Q: The target is the copper ABC transporter substrate-binding protein from Rouxiella aceris.

Target sequence: MRRLIQVALIACSLTTIFSVQAAEQAASSAAQQQLVQAQGVVKEIDYQNSKVSIAHQAIPAISWPAMTMRFTFASASQLSAIKVGDQVNFSFVQQGPLAVLKNIAVKN

Starting minibinder: SKRRILAFIARIKRFIREMESTGLEGNPVYRRFYRIMRLLLEAAEARLAAAEEEDDDDGGGPYSVDDLENAFENQRKAFLAFLERARRQ

Predicted complex (target, then binder):
Amino acid sequence: MRRLIQVALIACSLTTIFSVQAAEQAASSAAQQQLVQAQGVVKEIDYQNSKVSIAHQAIPAISWPAMTMRFTFASASQLSAIKVGDQVNFSFVQQGPLAVLKNIAVKN
Amino acid sequence: SKRRILAFIARIKRFIREMESTGLEGNPVYRRFYRIMRLLLEAAEARLAAAEEEDDDDGGGPYSVDDLENAFENQRKAFLAFLERARRQ
């Protein structure tokens, strides 16, 4: 008797918690996953393939450790003030399978 | 070319099988990586279908093969780093 009641309470709790967490994660994802803020050092710019390699610091919000990533940029004009070796503040979005650069500026 | 796309699809599928072998599907970070890998596979398969049809219309989706290969390498590196950290804890 107690084990069946305990299982029912746990299932009810898990269902309630699961539904609330799913709704909060969905709303949070919709509200903030458009833009990820990060910092790093520019390691390479590939203008021909529209890629910039940045050795970025850890990004806890998306569980990325410090590592070097190649971000896609839409226009070379976004990088007009940027050169290899610069310390930068930048932002990107996960657009489908791609990490797409949105803003980048030299860090003072 | 079709051969490049086929090889790329095989690489994605092999990596997905490796991800599935980790037993981490209950972890929300794992699920985010897995979802992106499935998107990559879907996009690569759309490219293959377009190449087989020799379709002049839309060319198999919005992403080039170069874009998809770059995205795959980014996600592979990030997942392996995540996996290393998860196994330490």

A: The structures and binding effects described here, however plausible, are computed rather than measured.

Q: Could mutating the binder's Leu40 to Phe boost its affinity?

A: No, it likely reduces binding sharply. Leu40, on helix 2, rests against target Pro97, and with Phe no reliable complex is predicted. The larger, rigid ring may not fit there.

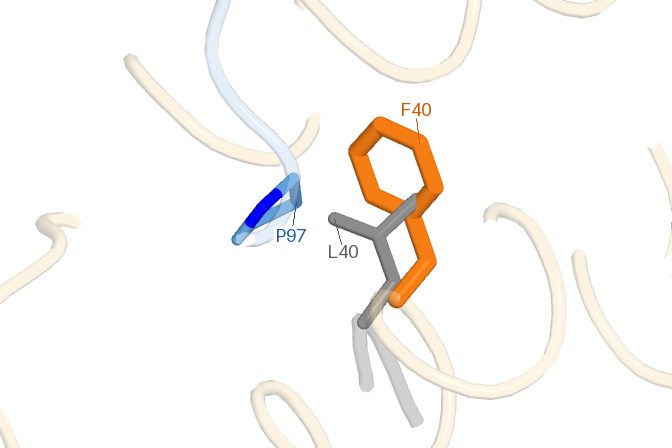
Leu40 to Phe beside target Pro97, with the old side chain gray, the new one orange and the target blue. Each close-up shows one of several predicted models, with close polar atoms joined by dashes; the text follows the consensus of the predictions, so the two can differ.

Q: Is the design with Gln75 to Tyr and Arg85 to Trp stronger or weaker than the starting one?

A: Weaker, by prediction. Both helix 3 residues originally just graze the target. Tyr75 now meets target Met69 and hydrogen-bonds to Gln94 and the Ala99 backbone, while Trp85 lies against target Pro65. Binder Asp67 loses its contact with target Leu98, but the contacts don't readily explain the decline.

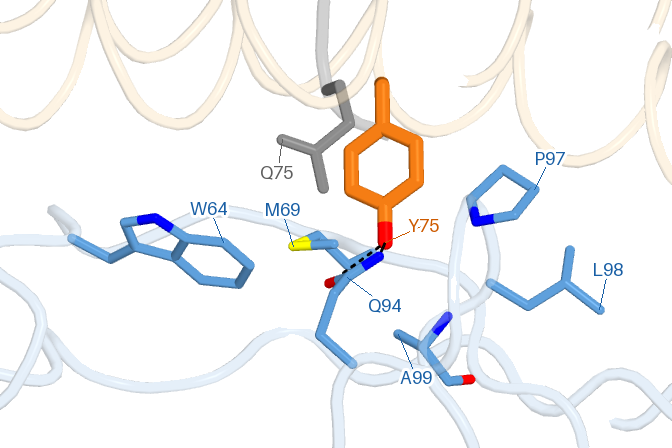
Gln75 to Tyr, with target residues including Met69, Gln94 and Ala99.

Q: Do Arg32 to His and Ala71 to Met make a better or worse binder?

A: A far worse one is predicted. Arg32, on helix 2, touches target Ile62 and hydrogen-bonds to its backbone, while Ala71, on helix 3, sits against target Leu98. The mutant has no dependable placement, and either mutation could be responsible.

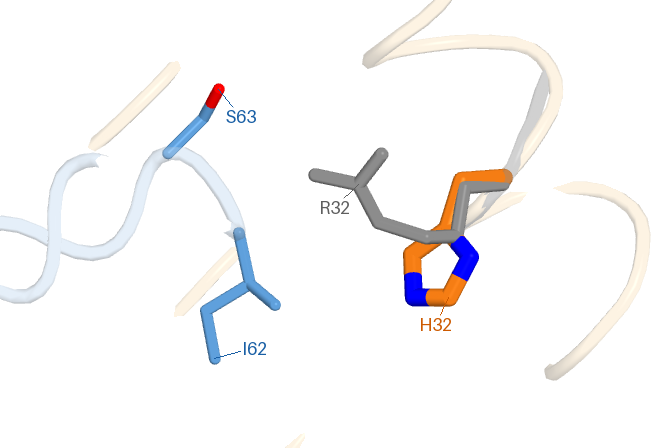
Arg32 to His, overlaid on the earlier pose near target Ile62 and Ser63.

Q: Could Arg32 to Met with Ala81 to Phe improve binding?

A: No, predicted binding falls steeply, leaving the complex uncertain. Met cannot donate arginine's side-chain hydrogen bonds, and Phe may crowd target Pro65, which Ala81 meets from helix 3. The effects can't be separated.

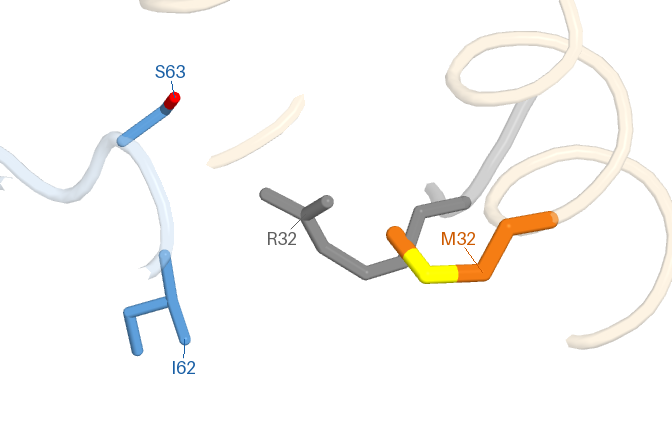
Arg32 to Met near target Ile62 and Ser63.

Q: Do Tyr63 to Val and Asp67 to Val strengthen or weaken binding?

A: They likely weaken it greatly. The binder's loop residue Tyr63 covers target Pro97 and Leu98, and Asp67 forms a salt bridge with target Lys51. Valines supply neither the ring nor the charge, and no convincing complex emerges.

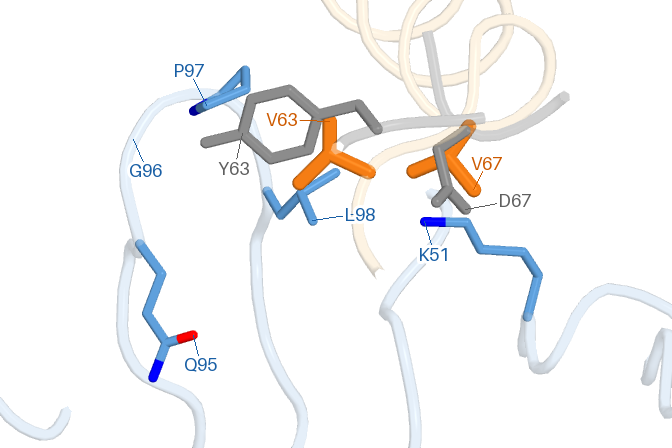
Tyr63 to Val and Asp67 to Val, with target Lys51 and Gln95 through Leu98.

Q: Is the binder better or worse with Ala71 to Asp?

A: Much worse in the prediction, with no settled binding position. Replacing the methyl group against target Leu98 with a carboxylate probably puts charge where water has trouble reaching it.

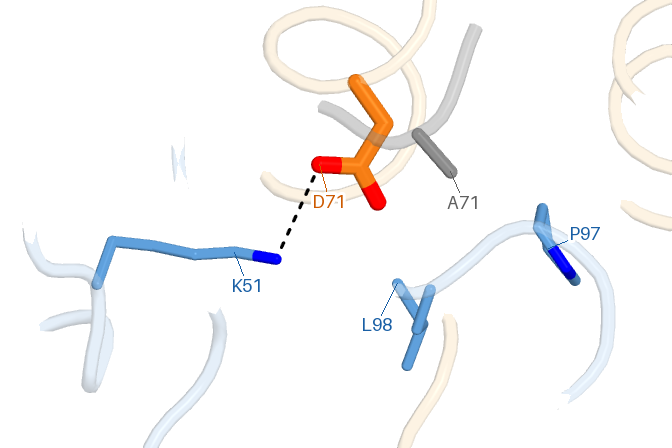
Ala71 to Asp near target Lys51, Pro97 and Leu98.

Q: Could Gln75 to Arg raise affinity?

A: No, a large drop is expected. Gln75 only brushes target Trp64 and Gln94, so there is little contact to lose. The mutant can't be placed reliably, but a long, charged side chain may be hard to accommodate there.

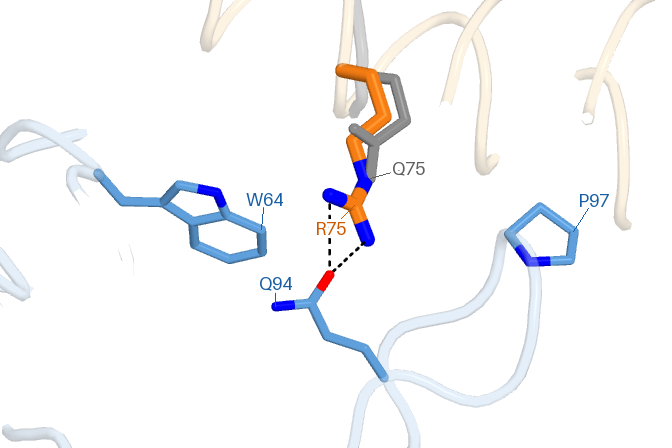
Gln75 to Arg near target Trp64, Gln94 and Pro97.

Q: Is the Ala78 to Phe design stronger or weaker than the current lead?

A: Far weaker, as modelled, with no clear bound arrangement. Ala78, on helix 3, nestles against target Trp64 and Met67, which probably leave no room for a phenyl ring.

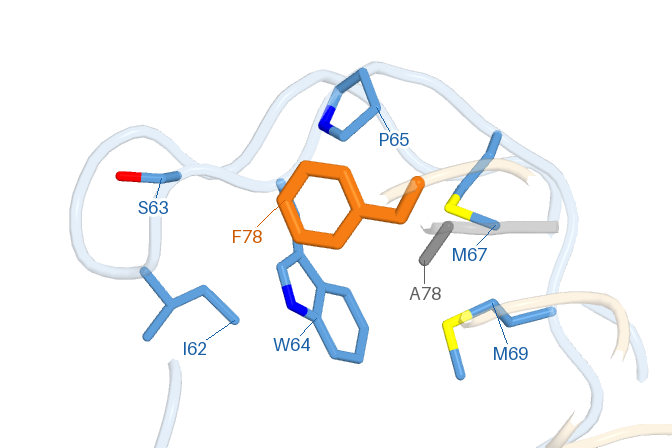
Ala78 to Phe, with target residues including Trp64 and Met67.

Q: Does Asp67 to Pro make the binder better or worse?

A: Likely much worse, and the complex becomes uncertain. Proline cannot keep the salt bridge to target Lys51, and it may also distort helix 3 where it meets target Leu98.

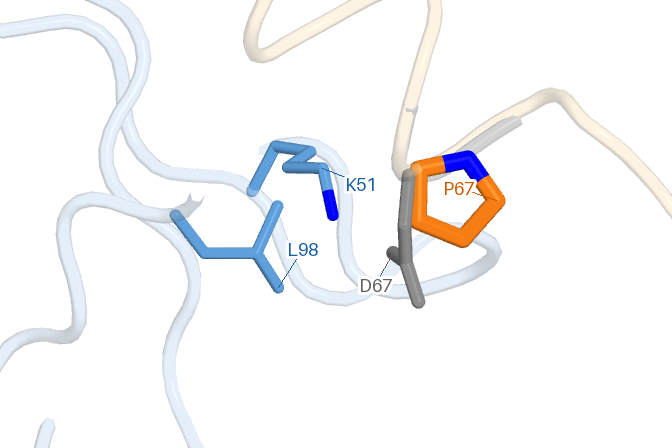
Asp67 to Pro, overlaid on the earlier pose beside target Lys51 and Leu98.

Q: Could Ile36 to Ser with Asn70 to His boost binding?

A: No, it likely cuts binding severely. Ile36, on helix 2, leans on target Gln94. Binder Asn70, on helix 3, touches target Lys51 and hydrogen-bonds to the side chain and backbone of target Arg70. Serine may be too small or histidine a poor fit, but there is no trustworthy structure to tell which.

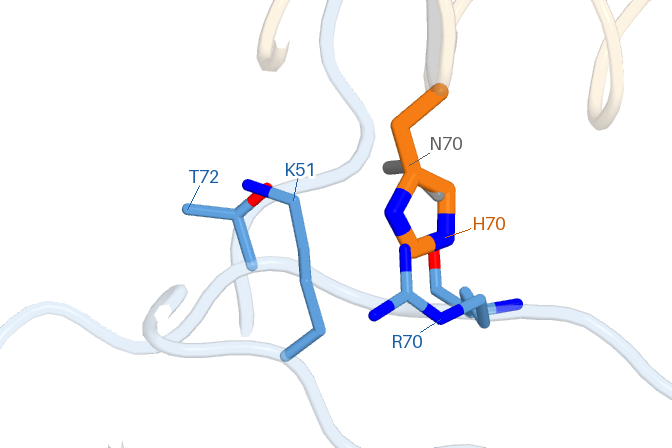
Asn70 to His, overlaid on the earlier pose near target Lys51, Arg70 and Thr72.

Q: Is binding stronger or weaker with Tyr63 to Met and Ala78 to Ser?

A: Far weaker, by prediction, without a well-defined complex. The pair removes the ring lying on target Pro97 and Leu98 and brings a hydroxyl toward hydrophobic target Trp64 and Met67. Either could be costly.

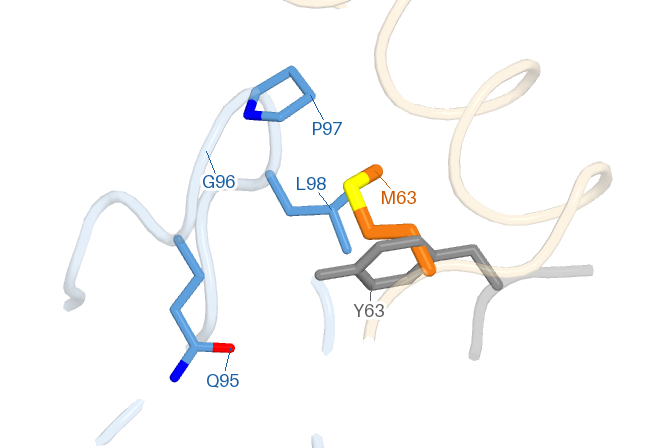
Tyr63 to Met beside target Gln95 through Leu98.

Q: Does Leu39 to Glu give a better or worse binder?

A: A worse one, as modelled. Leu39, on helix 2, presses against target Gly96, whereas Glu only skims Gly96 and Pro97. Those loop residues offer no positive charge, so a carboxylate is probably a poor match.

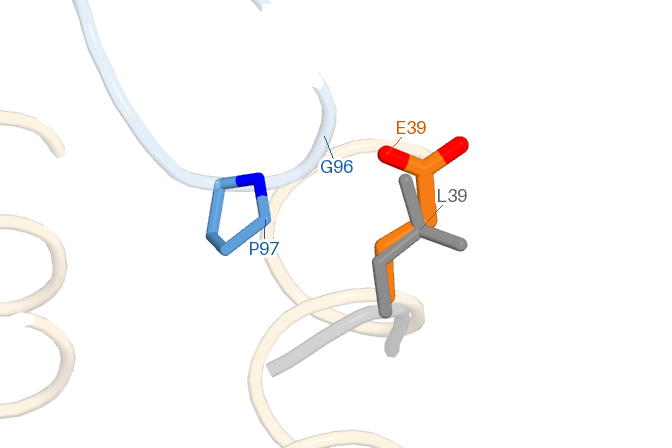
Leu39 to Glu beside target Gly96 and Pro97.

Q: Could Asn70 to Ser with Lys77 to Ala increase affinity?

A: No, it likely lowers it. Ser70 keeps a hydrogen bond to target Arg70 but loses the bond to its backbone and the contact with target Lys51. Ala77, on helix 3, gives up lysine's hydrogen bond to the target's Thr68 backbone. A new contact between binder Phe33 and target Trp64 apparently doesn't compensate.

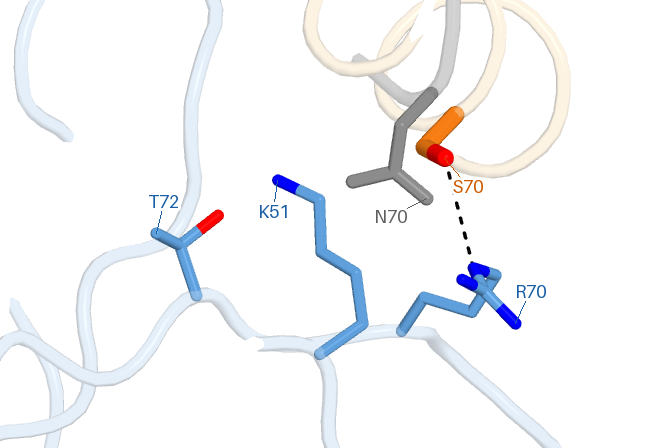
Asn70 to Ser near target Lys51, Arg70 and Thr72.

Q: Is the Asn70 to Thr design stronger or weaker?

A: Neither; it is predicted to be about on par, so the starting design remains the current lead. Thr70 hydrogen-bonds to target Arg70 and rests against it, perhaps offsetting the lost backbone bond and Lys51 contact.

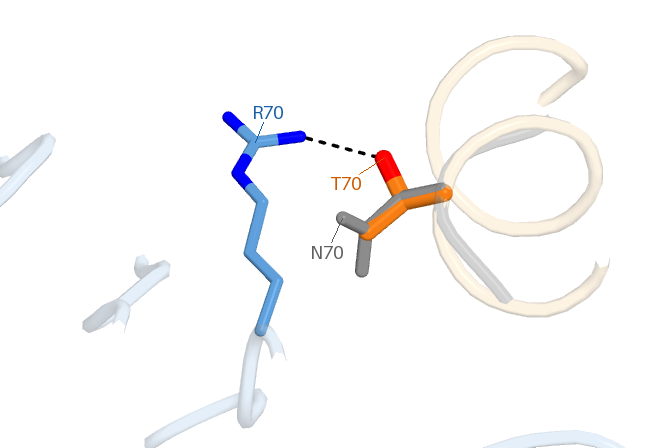
Asn70 to Thr beside target Arg70, with the old binder overlaid on the new pose.

Q: Does Ala71 to Ser make a better or worse binder?

A: A better one, by prediction, and it becomes the current lead. Ser71 still touches target Leu98 and adds a hydrogen bond to the Pro97 backbone, although binder Arg32 loses its bond to target Ile62. Unlike Asp, serine is uncharged, and it seems small enough to fit while finding a partner for its hydroxyl.

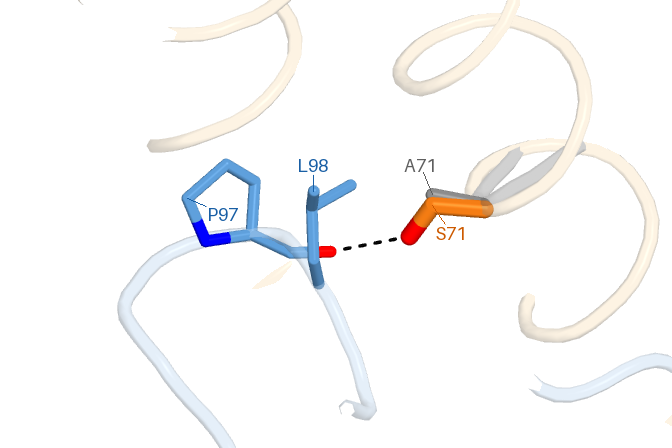
Ala71 to Ser beside target Pro97 and Leu98.

Q: With Ser71 kept, could Leu39 to Ala and Asn70 to Glu boost binding?

A: Yes, they likely do, and both join the current lead. Ala39 keeps leucine's contacts with target Gly96 and Pro97. Glu70 trades asparagine's hydrogen bonds and Lys51 contact for a salt bridge with target Arg70, and binder Phe33 gains contact with target Trp64. Binder Tyr63 and Asn74 lose hydrogen bonds to the target backbone, and binder Arg85 leaves target Pro65. The charge pairing may outweigh these losses, but neither mutation is tested alone.

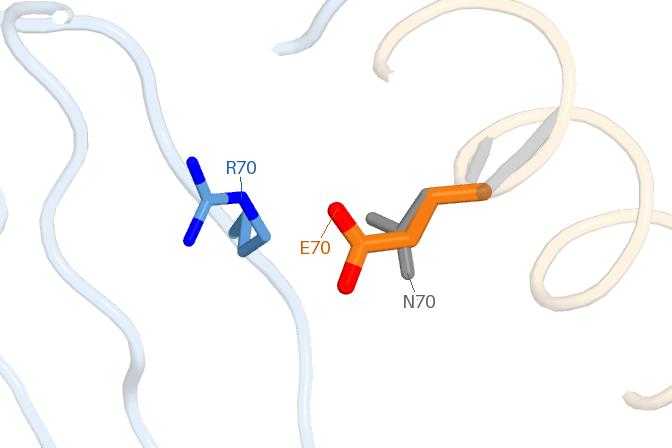
Asn70 to Glu beside target Arg70, with the old binder overlaid on the new pose.

Q: Does adding Gln75 to Met make the current lead stronger or weaker?

A: Stronger, as modelled, so it is kept. Where Gln75 makes only glancing contact, Met75 settles against target Trp64 and Met69, and binder Phe33 also reaches target Ser63. A flexible, nonpolar chain plausibly suits this patch better than charged Arg or bulky Tyr, though those appear in the starting background, and Tyr only alongside another mutation.

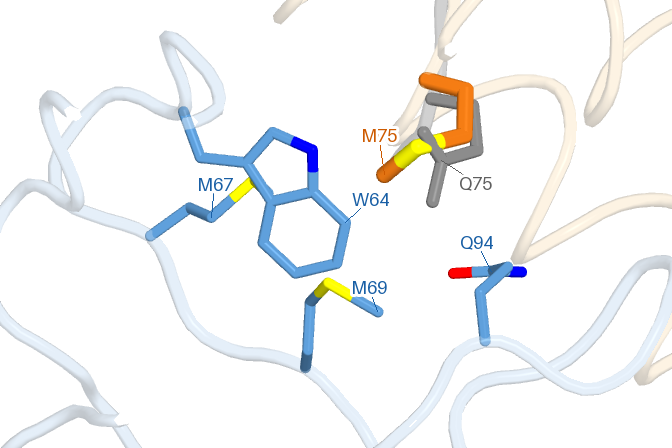
Gln75 to Met among target Trp64, Met67, Met69 and Gln94.

Q: Which design is best overall?

A: The one combining Leu39 to Ala, Asn70 to Glu, Ala71 to Ser and Gln75 to Met. It is predicted to bind far better than the start, with a confidently modelled interface.

Final sequence: SKRRILAFIARIKRFIREMESTGLEGNPVYRRFYRIMRALLEAAEARLAAAEEEDDDDGGGPYSVDDLEESFENMRKAFLAFLERARRQ

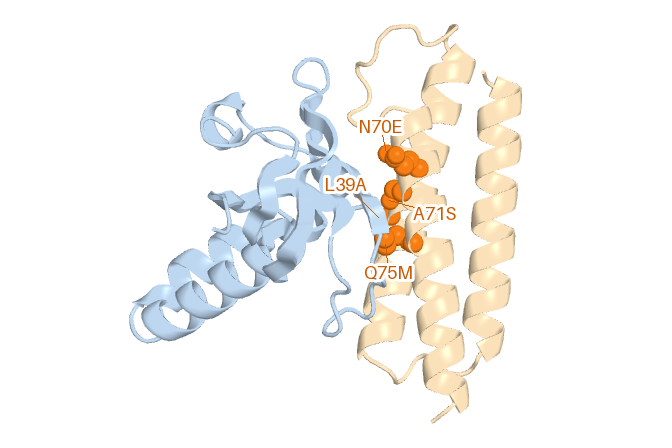
The final complex, with the target pale blue, the binder pale orange and the mutated side chains as orange spheres.

Q: What does this target want from a binder?

A: The predictions favor close packing on two patches. Around target Gly96, Pro97 and Leu98, that means nonpolar Ala39 and Leu40, aromatic Tyr63, and a small Ser71 that hydrogen-bonds to the backbone. Around target Trp64 and Met69, it means Phe33, flexible Met75 and small Ala78. They also favor acidic residues at binder positions 67 and 70, paired with target Lys51 and Arg70. Binder Arg32 and Ile36 seem worth keeping, though their support, like that for Ala39, Tyr63 and Glu70, comes from paired mutations.

The predictions disfavor Phe at binder positions 40 and 78, acidic residues at 39 and 71, Arg at 75 and Pro at 67.